# Nanobody side chains at the interface with HPr

The target is the phosphocarrier protein HPr.

Target sequence: MGVGSVERAITVAATAGLHARPAAEFVRLASAHPGAVEVRAEGRPPVDGASILGLMTLDVDRGETIVVAVDGPEAEALLDRLEAILDPG

Starting nanobody, numbered sequentially along the chain: EVQLVESGGGVVQPGGSLRLSCAASGSISNIDFMAWYRQAPGKQRELVALITSSGDSLSADSVKGRFTISRVNAKDTVYLQMNSLRPEDTALYYCYMLEEDDSGISDYWGQGTLVTVSS

A model of the two together, with the target as the first chain:
């Protein structure tokens, strides 16, 4: 991760986990971001947050915690949006 | 309205095979990926296999080497070939398709087809 990197631990509360529509919405936001977005789960190598295959490889279910690392401008704002996808009210 | 129609479920003995198929009732113009999920009684729905529009695929560790996802080019049809079936594969199997274009995401779930592997 380069200059401006911010990390946040997010517990996935979405019913589908990091799968299906939540995963696709995550990828859409990450793909539009001008910097790197990485996602990791305990015991696994980081994956590209802009890759649907990458995210699905993590196999994250509801109730699990991931760490999202965002590089580039407005990283905190992106993390807020990503968290809202994964923990919808 | 687009609906996904699954077929191919049934009752088989351990070690048997089934082929699930799923087709959209209408046209989905920009499928990003298609997938099979399954849900056994009392458990969370879990990913079984996924295939992207480019043809790259992923299978869950529990089914690797036994199940293969495939798609028909230029059609909204996805298959799941299930070999060497085990009692723990018993579940309701759901087809899922995701469409993405400039205006956003649309997704579709089938109603599910039951697979029972009797021990």
């Amino acid at each position: 991760m380069g200059v401006g990197s911010v990390e946040r631990a997010i517990t996935v509360a979405a019913t589908a986990g990091l799968h299906a529509r939540p995963a696709a919405e995550f990828v859409r936001l990450a793909s539009a971001h001008p910097g790197a977005v990485e996602v990791r789960a305990e015991g696994r190598p980081p994956v590209d947050g802009a890759s649907i295959l990458g995210l699905m490889t993590l196999d994250v279910d509801r109730g699990e915690t991931i760490v999202v690392a965002v590089d580039g401008p407005e990283a905190e704002a992106l993390l807020d949006r990503l968290e809202a996808i994964l923990d919808p009210g | 309205e687009v609906q996904l129609v699954e077929s191919g479920g049934g009752v088989v003995q351990p070690g048997g095979s089934l082929r699930l198929s799923c087709a959209a009732s209408g046209s989905i113009s920009n499928i990003d990926f298609m997938a099979w999920y399954r849900q056994a009684p009392g458990k969370q729905r879990e990913l079984v296999a996924l295939i992207t529009s480019s043809g790259d695929s992923l299978s869950a560790d529990s089914v690797k080497g036994r199940f293969t996802i495939s798609r028909v080019n230029a059609k909204d049809t996805v298959y799941l070939q299930m070999n060497s079936l085990r009692p723990e594969d018993t579940a309701l199997y759901y087809c899922y398709m995701l469409e993405e274009d400039d205006s956003g995401i649309s997704d579709y779930w089938g109603q599910g087809t039951l697979v029972t592997v009797s021990s």

All structures and outcomes described here come from computation, not from experiment.

## CDR3 and CDR2 at the target helices

The first variant replaces D with N at position 107 of CDR3, and predicted affinity falls sharply. Binder D107 lies against target R21 and forms a salt bridge with it, whereas the variant has no reliable binding geometry. Asparagine is similar in size but neutral, which suggests that the charge matters. The starting design remains the reference.

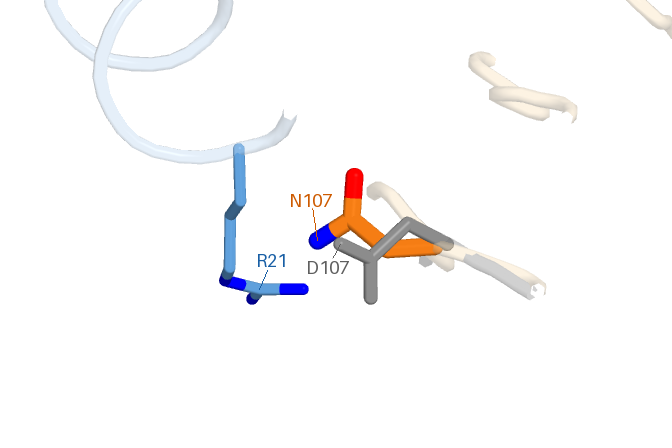
D to N at position 107 near target R21, with the variant overlaid on the earlier pose (old side chain gray, new orange, target blue). Here and below, any dashes link polar atoms that lie close in one sampled model; the text follows the consensus of the predictions, so the two can differ.

Four replacements follow: D to P at position 56 and L to F at 58 in CDR2, with S to G at 103 and I to L at 105 in CDR3. The variant ranks lower and is dropped. Binder L105 keeps a backbone hydrogen bond to target R21 but no longer packs against R21 or R28. P56 withdraws from target L53, F58 exchanges target M56 for T57, and G103 loses a marginal contact. Thinner packing on both helices may explain the result.

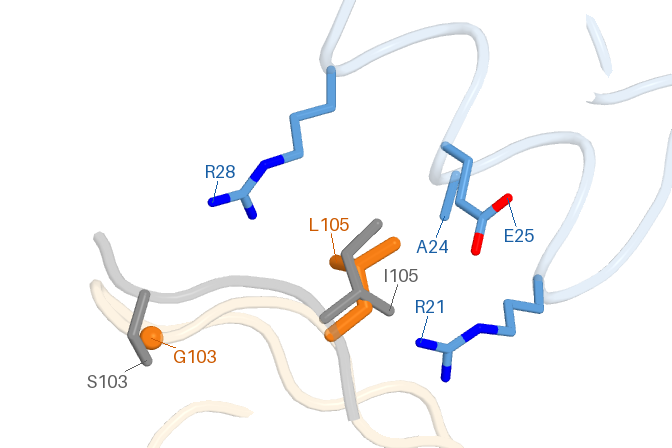
I to L at position 105 and S to G at 103, with target R21, A24, E25 and R28.

Combining F to Y at position 33 in CDR1, L to N at 50 and T to N at 52 in CDR2, and I to V at 105 is expected to reduce affinity greatly. The pose shifts, and binder framework residues Y37 and L47 leave target H19. N50 gains a hydrogen bond to target T57 but gives up hydrophobic contact with M56, while the smaller V105 no longer reaches target E25 or R28. The reference stands.

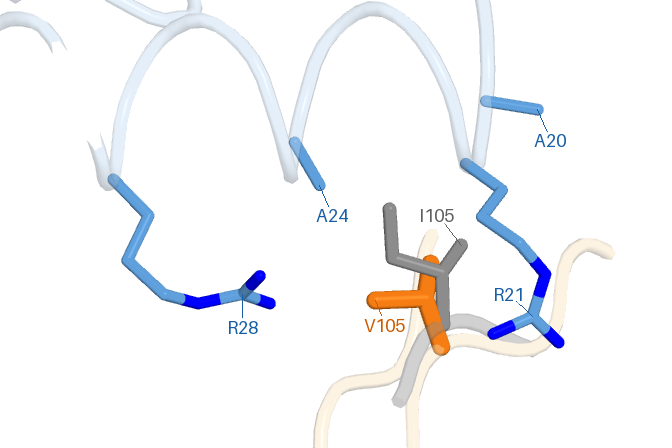
I to V at position 105 with target A20, R21, A24 and R28, the old binder overlaid on the new pose.

With T to E at position 52 and L to F at 58, predicted binding is reduced. Binder E52 touches target I52 as well as L53, placing a charge against hydrophobic side chains, which is probably unfavorable. F58 leaves target L53 and M56 for T57. Neither replacement is kept.

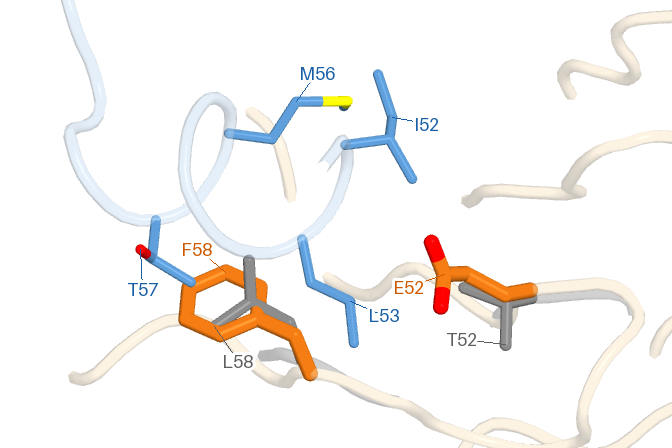
L to F at position 58 and T to E at 52, with target I52, L53, M56 and T57.

## CDR3 along the R21 to R28 helix

The variant carrying L to F at position 98 and E to P at 100 ranks below the reference. Binder F98 rests on target A24, as leucine does, but proline cannot maintain the salt bridge from E100 to target R28. New contacts elsewhere, including a backbone hydrogen bond from binder G104 to R28, apparently do not compensate.

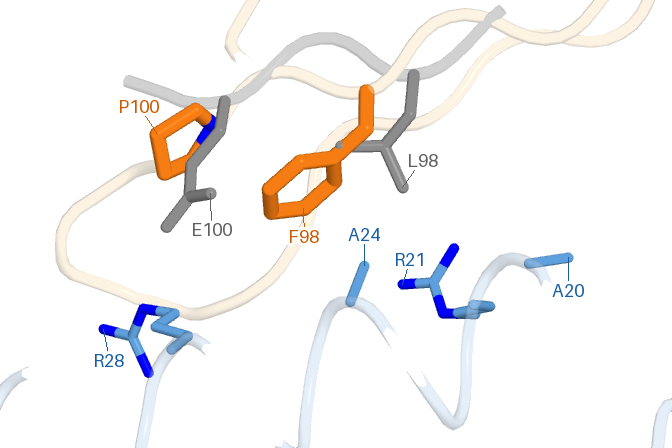
L to F at position 98 and E to P at 100, with target A20, R21, A24 and R28.

Replacing G with V at position 104 and D with S at 107 causes a large fall in predicted affinity. No dependable pose remains. Binder G104 only grazes target R28, though valine could restrict the loop. The loss of the charge facing target R21 echoes the first variant, and the reference again stays.

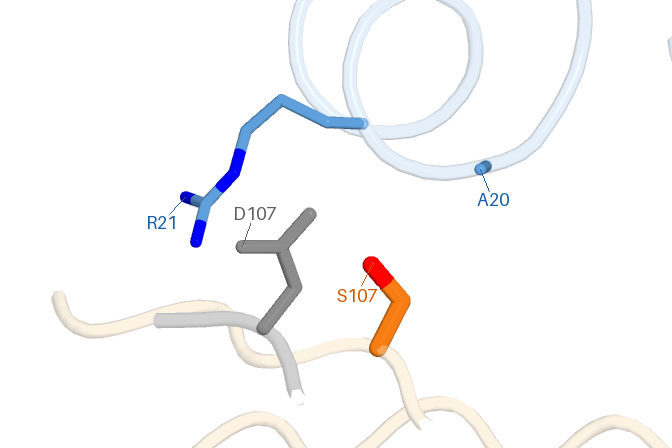
D to S at position 107, with target A20 and R21.

The next variant makes four CDR3 replacements: Y to W at position 96, L to F at 98, I to F at 105 and S to W at 106. Predicted binding is improved, and this becomes the reference. Binder W96 covers target A20 and A24, giving up tyrosine's hydrogen bond to the R21 backbone. F98 extends from target A24 to E25 and R28, F105 lies on those same two residues, and W106 only brushes R21. Binder D32 also gains a salt bridge to R28. The rings plausibly suit the aliphatic stretches of these long charged side chains, although no single replacement can be credited.

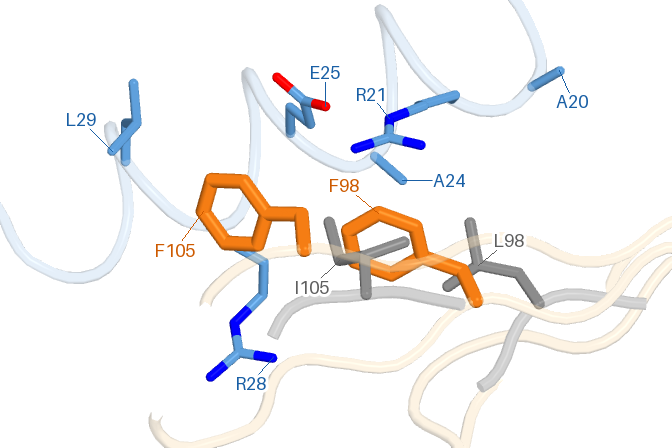
I to F at position 105 and L to F at 98, with target A20, R21, A24, E25, R28 and L29.

A variant with L to Y at positions 50 and 58, W to F at 96 and F to D at 98 ranks far lower and is discarded. It docks differently: both tyrosines leave target M56, with binder Y50 meeting target R21 and E25, and Y58 meeting R28. F96 touches target A20 and M56, and D98 only A20. Larger, more polar side chains may fit the original hydrophobic site poorly.

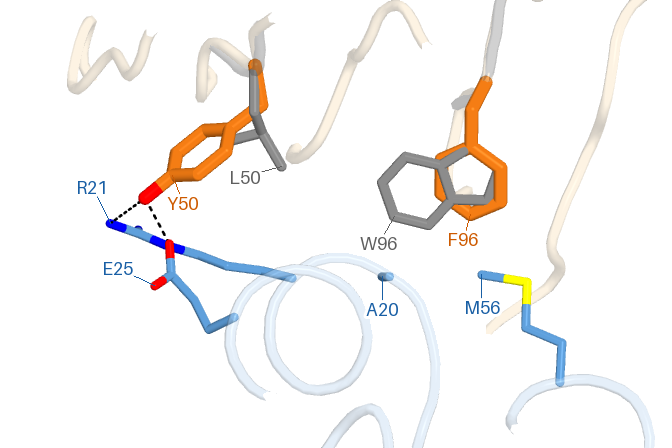
L to Y at position 50 and W to F at 96, with target A20, R21, E25 and M56, the old binder overlaid on the new pose.

Two reversions, W to Y at position 96 and F to I at 105, lower predicted affinity. Binder Y96 recovers its hydrogen bond to the target R21 backbone, but position 105 loses its own. Binder F98 separates from target E25 and R28, and the D32 salt bridge disappears. At least one reverted residue seems to support its neighbors, and the reference keeps both.

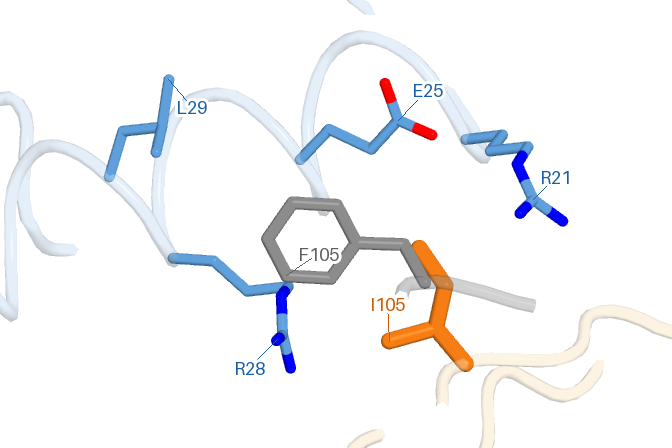
F to I at position 105, with target R21, E25, R28 and L29.

Pairing D to T at position 56 with F to V at 105 also leaves the variant below the reference. Binder T56 settles on target L53, and V105 retains the partners of phenylalanine. However, binder D32 and F98 again lose target R28, hinting that the ring at 105 helps organize this region.

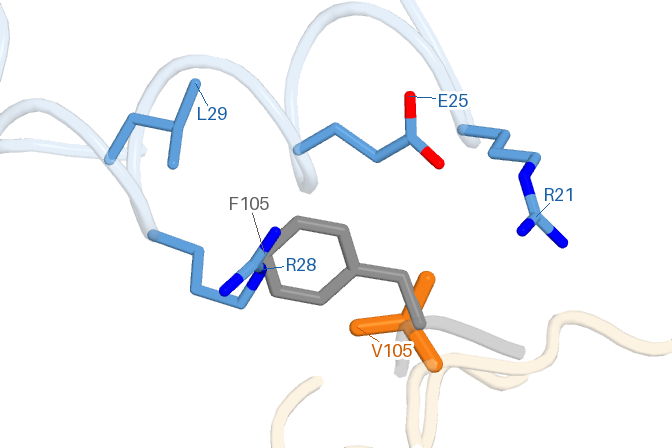
F to V at position 105, with target R21, E25, R28 and L29.

Replacing W with M at position 96 and F with V at 98 is expected to enhance affinity. Both smaller side chains contact only target A20, and the binder's D32 salt bridge is lost. In exchange, binder F33 gains target A20 and M56, and Y37 moves its hydrogen bond from the A20 backbone to H19. Less bulk may allow closer seating around A20. This variant is the new reference.

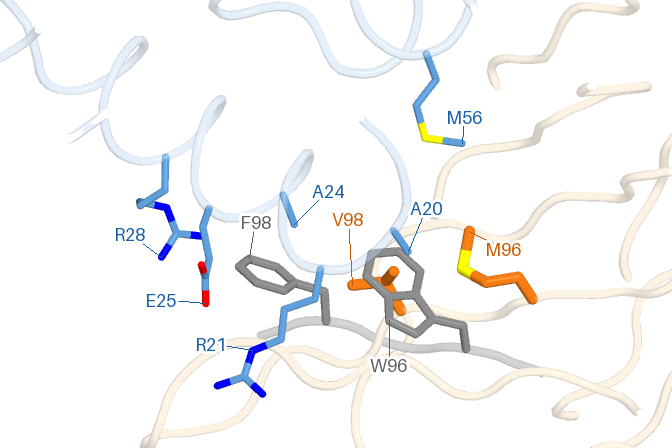
F to V at position 98 and W to M at 96, with target A20, R21, A24, E25, R28 and M56.

## The I52 to T57 surface and neighboring contacts

Predicted affinity rises with the single replacement of L by R at position 58, which is carried forward. Arginine touches target L53 and T57, as leucine does in the preceding reference, while binder L47 gains target T57 and L50 gains I52. No salt bridge appears at position 58, so the benefit may come from a long, flexible chain that lets its neighbors pack better.

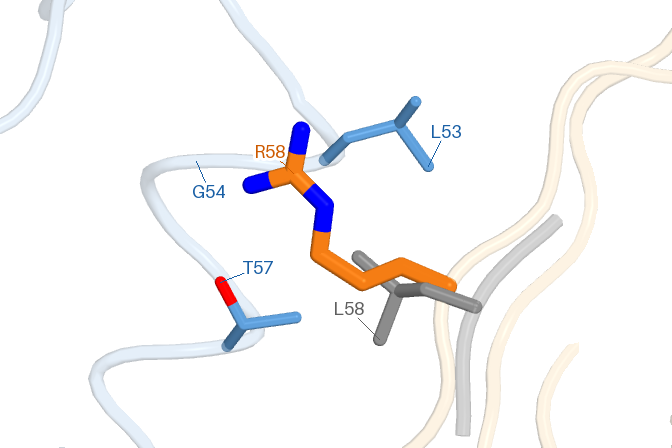
L to R at position 58, with target L53, G54 and T57.

Changing D to S at position 56 leaves predicted binding essentially unchanged. Either side chain scarcely reaches target L53, so the charge seems to contribute little. The reference retains D56.

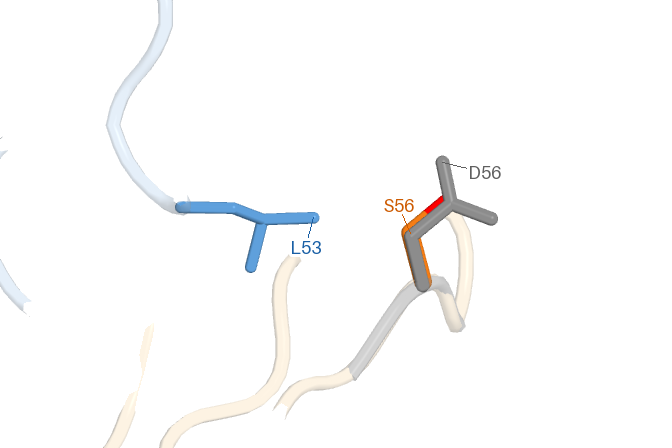
D to S at position 56, with target L53.

The combination of R to Y at position 58 and F to M at 105 ranks lower and is not adopted. Binder M105 preserves the contacts of phenylalanine, but Y58 loses target L53. The L47 and L50 contacts that arrived with arginine vanish, and binder W106 loses its packing on target R21. Either replacement could be responsible.

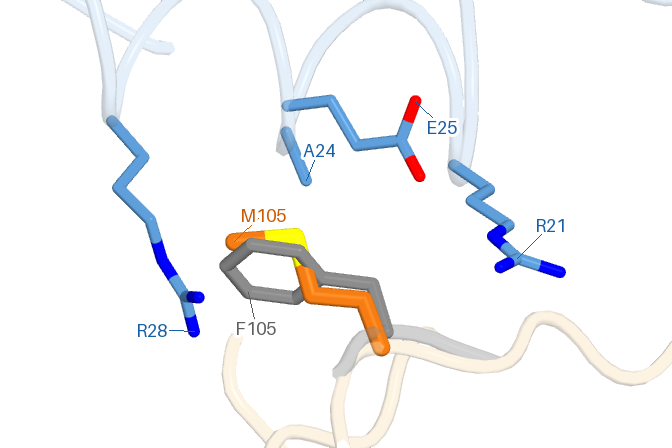
F to M at position 105, with target R21, A24, E25 and R28.

On its own, D to Y at position 56 strongly reduces predicted binding. The variant has no trustworthy pose, so the reference is kept. The slight contact of binder D56 with target L53 does not explain this, although a bulky ring may be hard to accommodate.

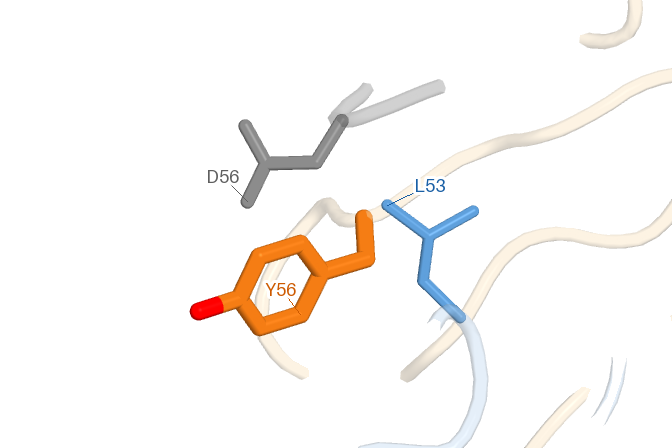
D to Y at position 56, with target L53.

With F to L at position 33 and A to N at 35 in CDR1, plus R to N at 58 and E to Y at 100, predicted affinity falls steeply. No credible complex emerges. In the reference, binder F33 spans target A20, A24, I52 and M56, A35 sits near M56, R58 covers L53 and T57, and E100 pairs with R28. Several supports change together, so the cause cannot be isolated.

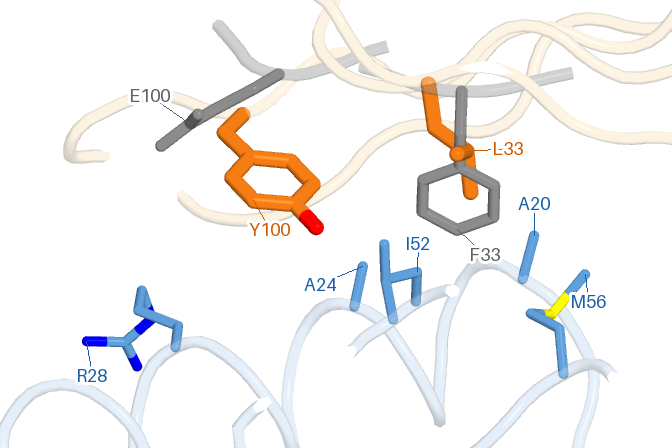
F to L at position 33 and E to Y at 100, with target A20, A24, R28, I52 and M56.

## What the predictions favor

The best design carries R58, M96, V98, F105 and W106. It ranks far above the start, and its interface is predicted with confidence.

Final sequence: EVQLVESGGGVVQPGGSLRLSCAASGSISNIDFMAWYRQAPGKQRELVALITSSGDSRSADSVKGRFTISRVNAKDTVYLQMNSLRPEDTALYYCMMVEEDDSGFWDYWGQGTLVTVSS

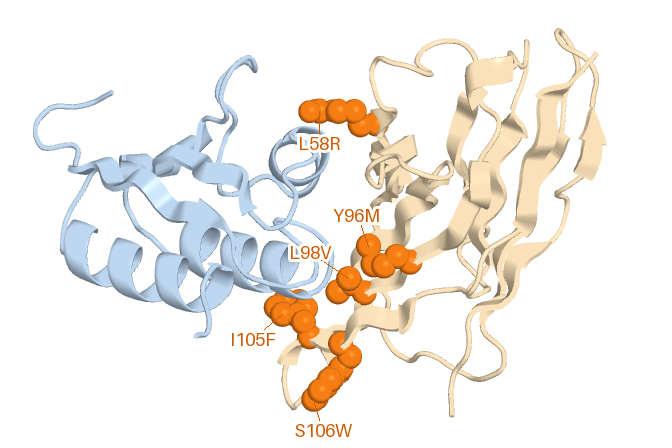
The final complex, with the target pale blue, the binder pale orange and side chains differing from the start as orange spheres.

The predictions favor acidic binder residues facing the target's arginines. E100 forms a salt bridge with target R28, and D107 packs on target R21 and, in the final model, hydrogen bonds to its backbone. Every variant that removes either acid ranks lower, though only position 107 is tested alone.

Between them, the favored arrangement places an aromatic F105 across target A24, E25 and R28, with W106 on R21 and the smaller hydrophobic M96 and V98 at target A20. Binder F33 links both helices, L50 covers target I52, L53 and M56, and the flexible R58 lies on L53 and T57. Framework Y37, R45 and L47 surround target H19, with R45 also pairing with target D61.

The changes to avoid are a neutral residue at binder position 107 and tyrosine at 56, where serine is tolerated. Aromatic residues at 58 and more polar ones at 50 or 52 also accompany lower ranks, but only in combination with other replacements.